Mutating a nanobody against a bacterial DUF4325 domain-containing protein

The target is a bacterial DUF4325 domain-containing protein: MSYTIDLELYRTKGAKIFTGRDRGREVRIACKIDSVAEQYDKIDIIIPSDLFSINPSFFEELFINVVKKYKEDKFYEKFNFMNKGEYPYEKPLKEAIKRILRENTALD

The starting nanobody, numbered sequentially rather than by an antibody scheme: QVQLQESGGGLVQPGGSLRLSCAASGSDFSNNAFGWYRQPPGKQREWVATIATSGLTEYADSVKGRFAISRDNAKNTVYLQMNDLKPEDTAVYYCNAGVGIRQSWGQGTQVTVSS

Computed backbone of the complex, before any changes:
Amino acid sequence: MSYTIDLELYRTKGAKIFTGRDRGREVRIACKIDSVAEQYDKIDIIIPSDLFSINPSFFEELFINVVKKYKEDKFYEKFNFMNKGEYPYEKPLKEAIKRILRENTALD
Amino acid sequence: QVQLQESGGGLVQPGGSLRLSCAASGSDFSNNAFGWYRQPPGKQREWVATIATSGLTEYADSVKGRFAISRDNAKNTVYLQMNDLKPEDTAVYYCNAGVGIRQSWGQGTQVTVSS
Repeated sequence: MSYTIDLELYRTKGAKIFTGRDRGREVRIACKIDSVAEQYDKIDIIIPSDLFSINPSFFEELFINVVKKYKEDKFYEKFNFMNKGEYPYEKPLKEAIKRILRENTALD
Repeated sequence: QVQLQESGGGLVQPGGSLRLSCAASGSDFSNNAFGWYRQPPGKQREWVATIATSGLTEYADSVKGRFAISRDNAKNTVYLQMNDLKPEDTAVYYCNAGVGIRQSWGQGTQVTVSS
């Protein structure tokens, strides 16, 4: 079973940027990504068009619990990304995942 | 890895219809999301439509009500039915697949809407 999270629904009015840990946390709670990941085998994340930037801190807070729970390989198996635009989201996403896993490993 | 090949482009009169196909090769077609994009002459590539793994569809405002995206999981093929075509729909149309964090693109097919 699969579910869709369209980040357009969580874009601040008029914003071309997803940034900030607080905003990442707000979106994580609003889209219920943690419970959705437990209920569905596949989650499509849709990246809006016209974005200038998505900060690693935003992705970090958005995905922190699912990345800690599933680790890198399972996260990539559960999540698909669709980019409506041309912004190269992959680099900040990979950085966020690396930061999450570095902190998790260090605390173990 | 997913490889994508578009087909079905061509020359069509205004008001006409055209159906684009995107053949996907690789495993796990039913677990991927797909989209169509287009690049009009001299302009940036723009999003046209998405069909999620769940089957949810979304459309750009400029094509809503005229275009329909669909998928056939048995044939590993995504379609774009284009109706009521207008000169401004002239573009190279690209199929796209989201597979994990990766994006895969086809080579594109030309659609020309002209009298």

All structures and binding effects here are computed predictions, and experiments might show something different.

The first design carries A97L, and its predicted hold on the target is far looser than that of the starting nanobody, our initial reference. Ala97, in the binder's CDR3 loop, only grazes target Met82. With leucine, no reliable bound arrangement emerges, so the cause must be inferred: a residue that makes little contact may still have no room to grow.

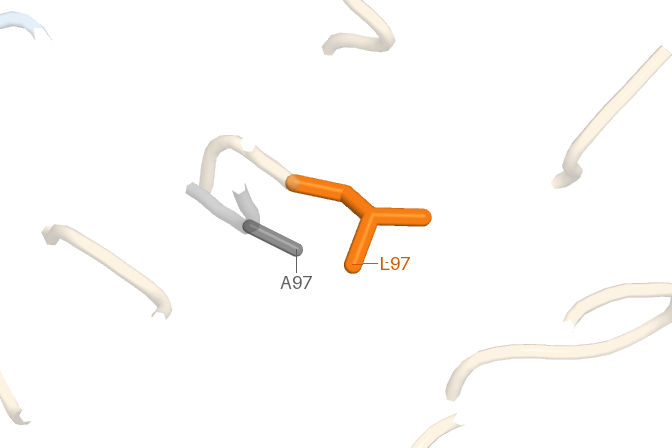
A97L is shown with the old side chain gray and the new one orange; target residues, blue in close-ups, are too distant to appear here. These views use one predicted model apiece and draw its polar contacts as dashes; the text goes by what most predictions agree on, which may be fewer bonds.

With L56Y+G100A, the nanobody is predicted to bind far worse. In the reference, binder Leu56 rests against target Thr4, while the backbone of binder Gly100 hydrogen-bonds to target Asn80 and the backbone of Phe81. The mutant cannot be placed with confidence. Even a methyl group might disturb that backbone pairing, but either mutation could be responsible.

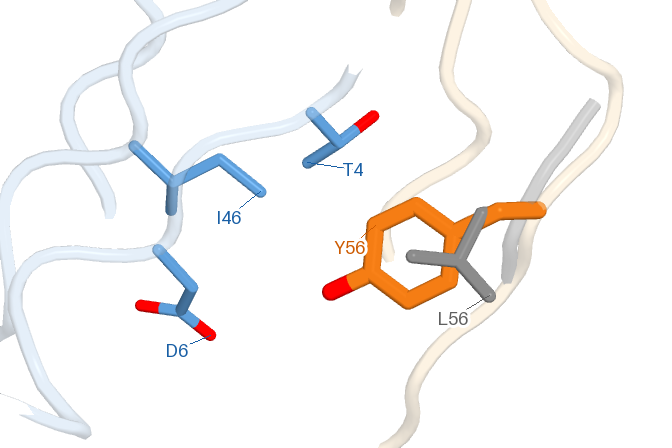
L56Y is overlaid on the reference pose beside target Thr4, Asp6 and Ile46.

Judged against the reference, N31T+I101E has a far looser modelled hold. Binder Asn31 normally contacts target Lys42 and Asn80, and binder Ile101 nestles among target Tyr76, Phe81, Glu90, Leu93 and Lys94. No convincing complex forms after the change. Placing a carboxylate in these largely nonpolar surroundings, near target Glu90, is plausibly costly, although N31T may contribute too.

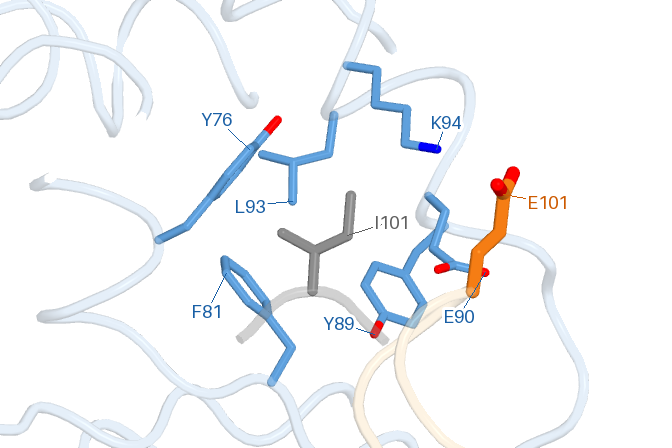
I101E is overlaid on the reference pose among target Tyr76, Phe81, Tyr89, Glu90, Leu93 and Lys94.

The next mutation is A33H, and the predicted effect is a much looser hold. Ala33, in the binder's CDR1, sets its methyl group against target Met82, a simple hydrophobic match. Histidine's polar ring may suit that spot poorly, though there is no dependable pose to inspect.

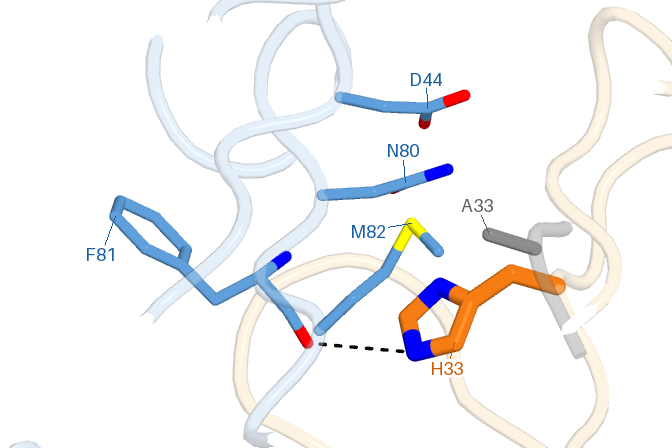
A33H is shown with target Asp44, Asn80, Phe81 and Met82.

The G100Q design is expected to bind far worse, and its placement on the target is uncertain. Here the glycine that hydrogen-bonds to target Asn80 and Phe81 is changed alone. Glycine permits close approaches and backbone angles that other residues resist, and the binder's loop probably needs that freedom to make these bonds.

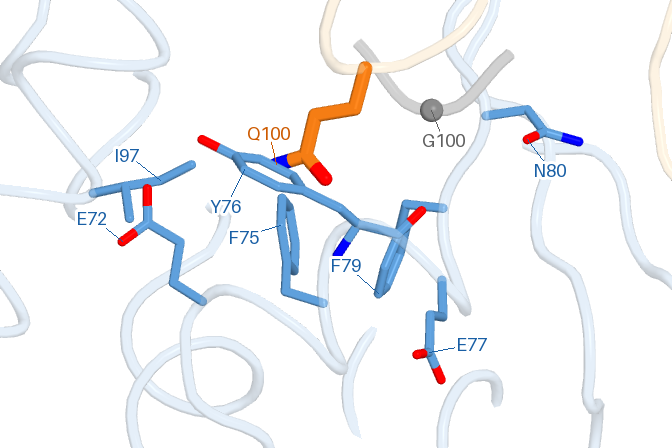
G100Q is overlaid on the reference pose near target Glu72, Phe75, Tyr76, Glu77, Phe79, Asn80 and Ile97.

Compared with the reference, R102H has a predicted hold that is neither firmer nor looser. Binder Arg102 brushes target Phe81, Tyr89 and Glu90, and histidine is similarly peripheral beside target Tyr89, Glu90 and Lys94. Binder Thr50 gains packing against target Met82 without evident benefit. The arginine seems to contribute little, but the mutation is not kept.

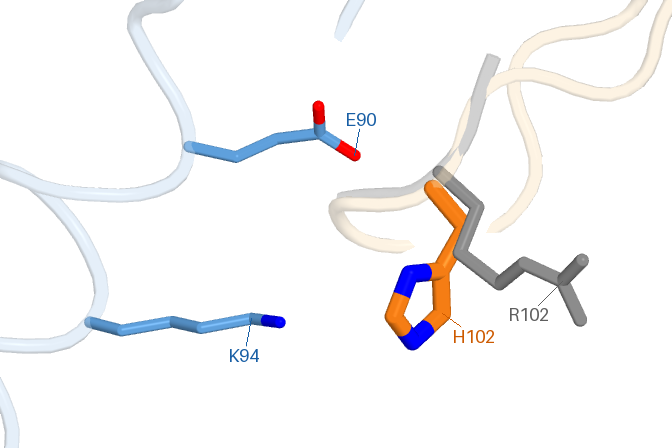
R102H is shown with target Glu90 and Lys94.

Making T50Y+G100D loosens the computed hold greatly. Binder Thr50 lightly touches target Met82 in the reference, and the mutant has no trustworthy pose. Tyrosine might crowd that spot, while aspartate might upset the glycine's backbone bonds to target Asn80 and Phe81. The latter fits G100Q, but the two effects cannot be separated.

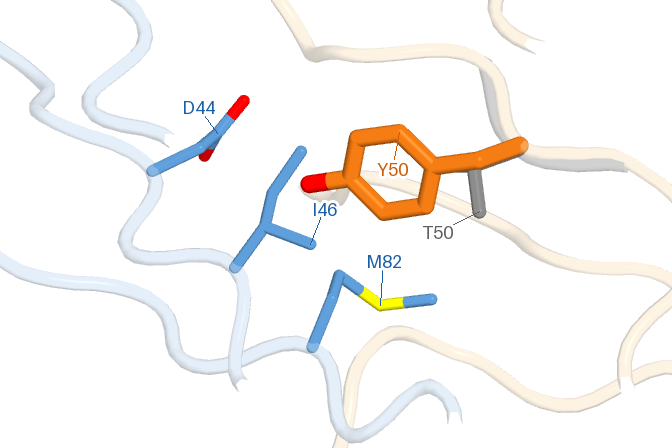
T50Y is overlaid on the reference pose beside target Asp44, Ile46 and Met82.

For A52L, the prediction is much worse binding. Ala52, in the binder's CDR2, sits just within reach of target Thr4 and Asp44, and leucine leaves the complex unresolved. The extra bulk may displace neighbouring binder Thr53 and Ser54, which together hydrogen-bond to target Ser2, Thr4, Asp44 and Asn80.

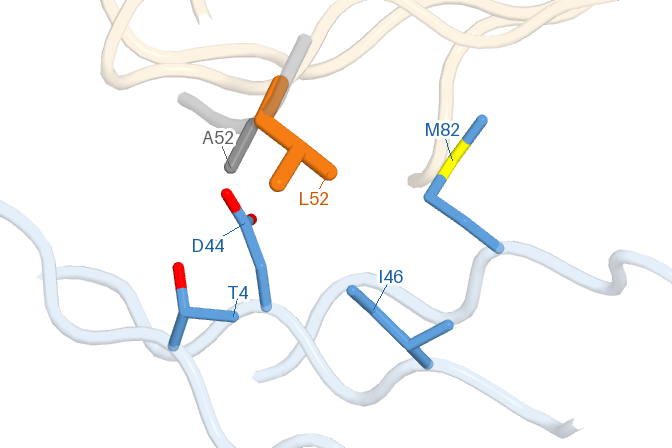
A52L is shown with target Thr4, Asp44, Ile46 and Met82.

Against the reference, the modelled hold of I101W is looser. Tryptophan keeps the position hydrophobic, yet gives no reliable pose. The pocket that isoleucine occupies, lined by target Tyr76, Phe81 and Leu93, probably selects for shape as well, and a broad, rigid ring may not fit.

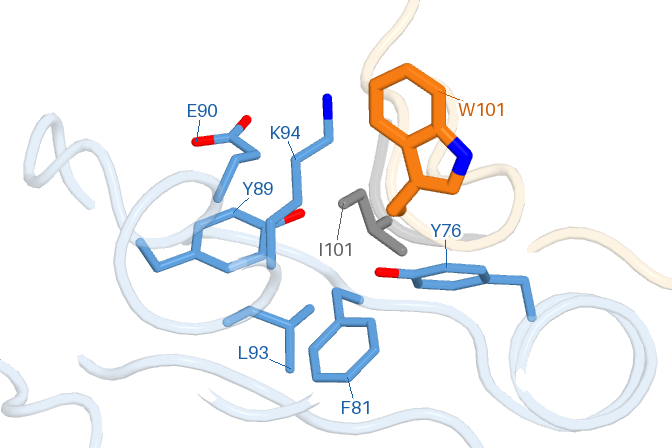
I101W is shown among target Tyr76, Phe81, Tyr89, Glu90, Leu93 and Lys94.

The mutations L56Q+I101P leave the predicted hold far looser, with no clear bound arrangement. Glutamine puts a polar group where binder Leu56 met target Thr4. Proline restricts the backbone where binder Ile101 hydrogen-bonded to target Tyr89, and would reach less far into the pocket. Either could account for the loss.

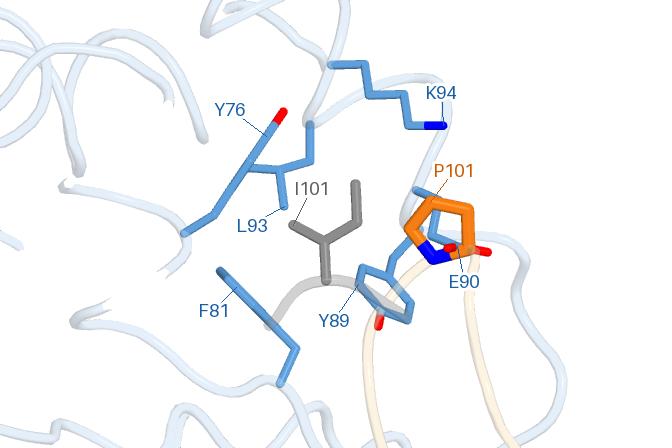
I101P is overlaid on the reference pose among target Tyr76, Phe81, Tyr89, Glu90, Leu93 and Lys94.

With G98N+R102P, binding is expected to be far worse. Binder Gly98 skims target Asn80, Phe81 and Met82, and binder Arg102 makes only glancing contacts. The mutant cannot be positioned reliably. Removing a glycine and adding a proline both limit backbone shape, so CDR3 may no longer present its contacts properly.

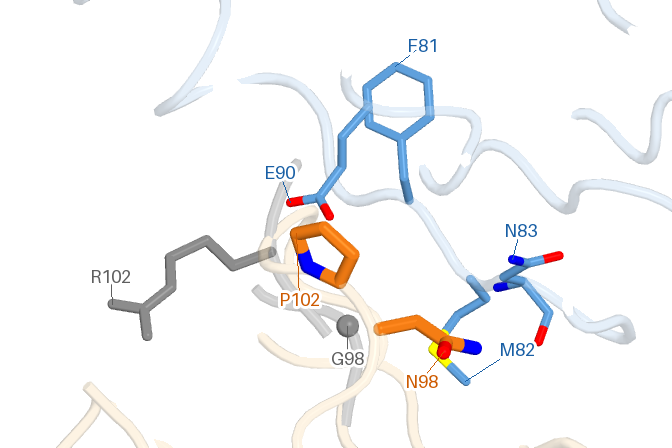
G98N+R102P is overlaid on the reference pose near target Phe81, Met82, Asn83 and Glu90.

Judged against the reference, E58I has a firmer predicted hold. Binder Glu58 forms a salt bridge with target Lys84 but also lies near the like charge of target Asp6. Isoleucine gives up both and leans on target Ile46. Relief of repulsion and a nonpolar contact apparently outweigh the salt bridge, so weigh a charged residue against all its neighbours. This design becomes the reference.

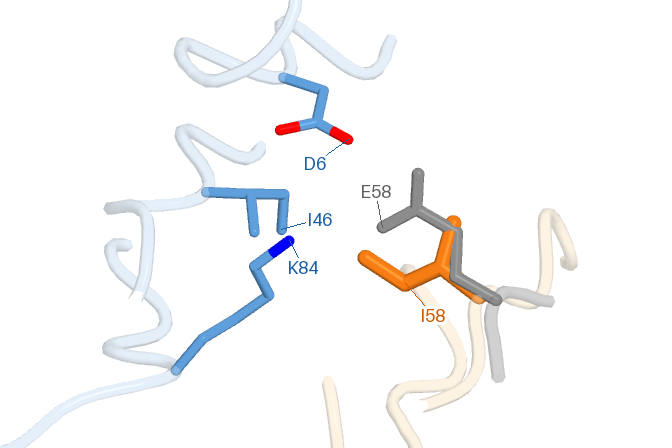
E58I is shown with target Asp6, Ile46 and Lys84.

Adding G35Y to the new reference makes the computed hold far looser. Binder Gly35 lies at the edge of contact with target Met82, and tyrosine yields no credible complex. The absence of a side chain here probably leaves room for that methionine.

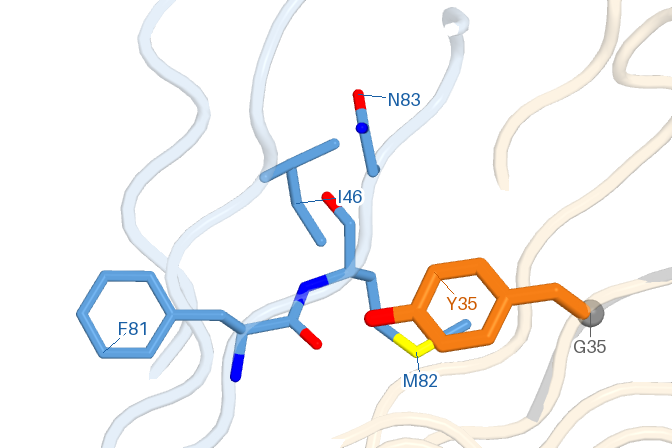
G35Y is overlaid on the reference pose beside target Ile46, Phe81, Met82 and Asn83.

The A33Y design is predicted to bind worse. Where alanine met only target Met82, tyrosine also contacts target Asn80 and Phe81 and hydrogen-bonds to the latter's backbone. Binder Ile101 gains some packing too. However, binder Asn31 loses its contact with target Lys42, and binder Thr53 loses both its packing against target Ser2 and its bond to Asn80. The ring seems to win local contacts by unsettling others.

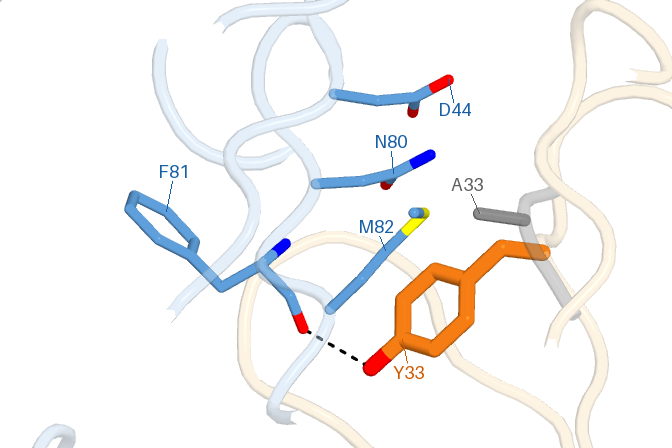
A33Y is shown with target Asp44, Asn80, Phe81 and Met82.

Relative to the reference, S54D+G98P has a far looser modelled hold. Binder Asp54 keeps serine's hydrogen bonds to target Ser2 and Thr4, and binder Pro98 presses against target Asn80 and Met82, which glycine only skimmed. Yet binder Asn31 and Gly100 lose their backbone bonds to target Asn80, and Gly100 its pairing with target Phe81. That suggests proline distorts CDR3, though it is not tested alone.

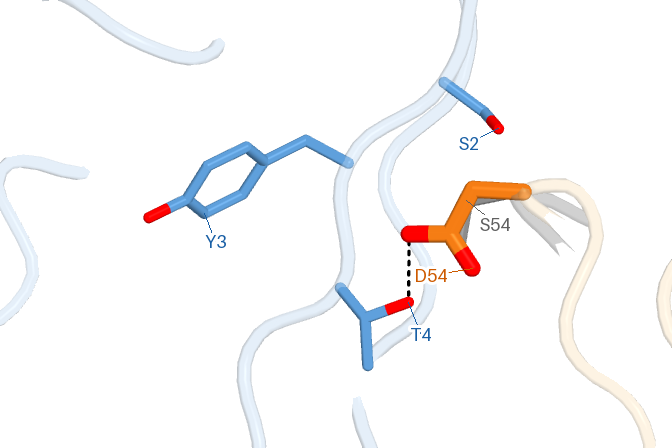
S54D is shown with target Ser2, Tyr3 and Thr4.

The mutation Q103L loosens the predicted hold greatly. Binder Gln103 hydrogen-bonds to target Tyr89 and to the backbone of target Phe81. Leucine's side chain can do neither, which may explain why no well-defined complex appears.

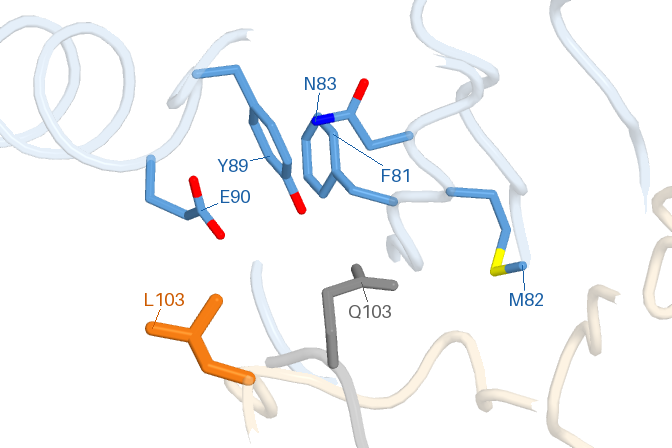
Q103L is overlaid on the reference pose near target Phe81, Met82, Asn83, Tyr89 and Glu90.

With N32S+N96R, the nanobody is predicted to bind better. Binder residue 32 only grazes target Asn80 before and after. Binder Asn96 scarcely reaches target Met82, whereas the longer arginine lies against it and hydrogen-bonds to the backbone of target Asn83 and Gly85. Binder Tyr37 also gains packing against target Met82, and binder Gln103 a bond to the backbone of target Asn83. The contacts point to arginine, with its nonpolar stem and hydrogen-donating tip, but the gain belongs to the pair. Both join E58I in the reference.

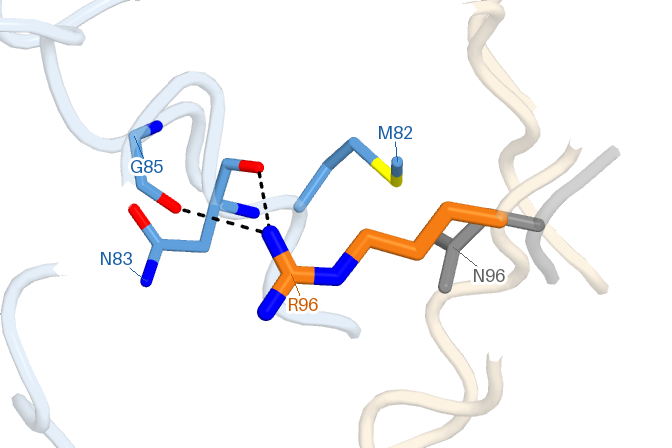
N96R is shown with target Met82, Asn83 and Gly85.

Judged against this reference, Q103H has a looser computed hold. Histidine keeps the bonds to the backbone of target Phe81 and Asn83 and still touches target Tyr89. It loses the hydrogen bond to that tyrosine and the packing against Asn83, while binder Ile58 regains contact with target Ile46. Glutamine's flexible amide appears better able to serve all these partners at once.

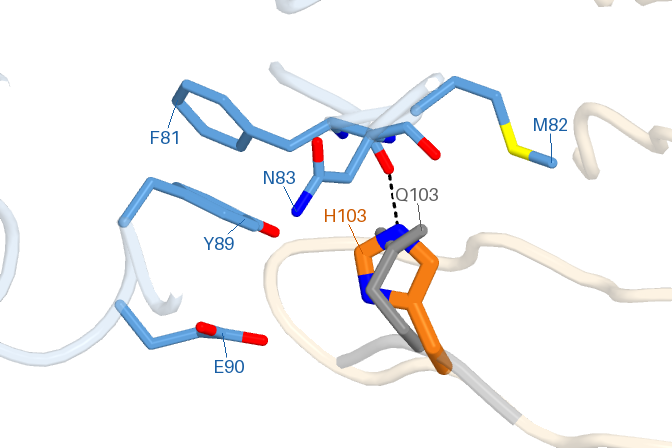
Q103H is shown with target Phe81, Met82, Asn83, Tyr89 and Glu90.

The best design overall is N32S+E58I+N96R. It is predicted to bind far better than the starting nanobody, with moderate confidence in its modelled interface.

Its sequence is: QVQLQESGGGLVQPGGSLRLSCAASGSDFSNSAFGWYRQPPGKQREWVATIATSGLTIYADSVKGRFAISRDNAKNTVYLQMNDLKPEDTAVYYCRAGVGIRQSWGQGTQVTVSS

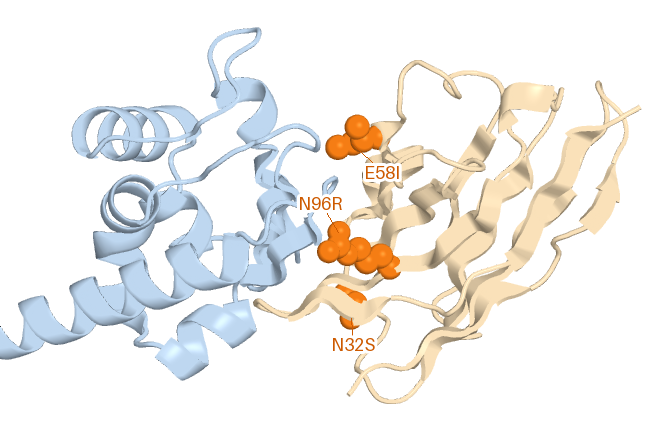
The final complex is shown with the target pale blue, the binder pale orange and the mutated side chains as orange spheres.

The predictions favor a binder that follows the target's backbone from Asn80 to Gly85 and closely surrounds its Met82. On the binder, that means glycine at 100 for backbone pairing, glutamine at 103 for hydrogen bonds, and isoleucine at 101 for the pocket by target Tyr76 and Leu93. A long hydrogen-bond donor at 96, tested only as arginine alongside Ser32, extends this network. At binder position 58, nonpolar isoleucine is preferred to an acid near target Asp6, although its packing against Ile46 comes and goes.

The best model also retains the hydrogen bonds of binder Asn31, Thr53 and Ser54, the framework aromatics Tyr37 and Trp47 against target Lys84, and the salt bridge from binder Arg45 to target Glu86, though none of these is tested alone. The predictions favor keeping binder positions 33, 35, 52 and 97 small, and avoiding tryptophan at 101 or a nonpolar residue at 103. Prolines in CDR3 and a negative charge at 101 also look unfavorable, on the weaker evidence of paired mutations.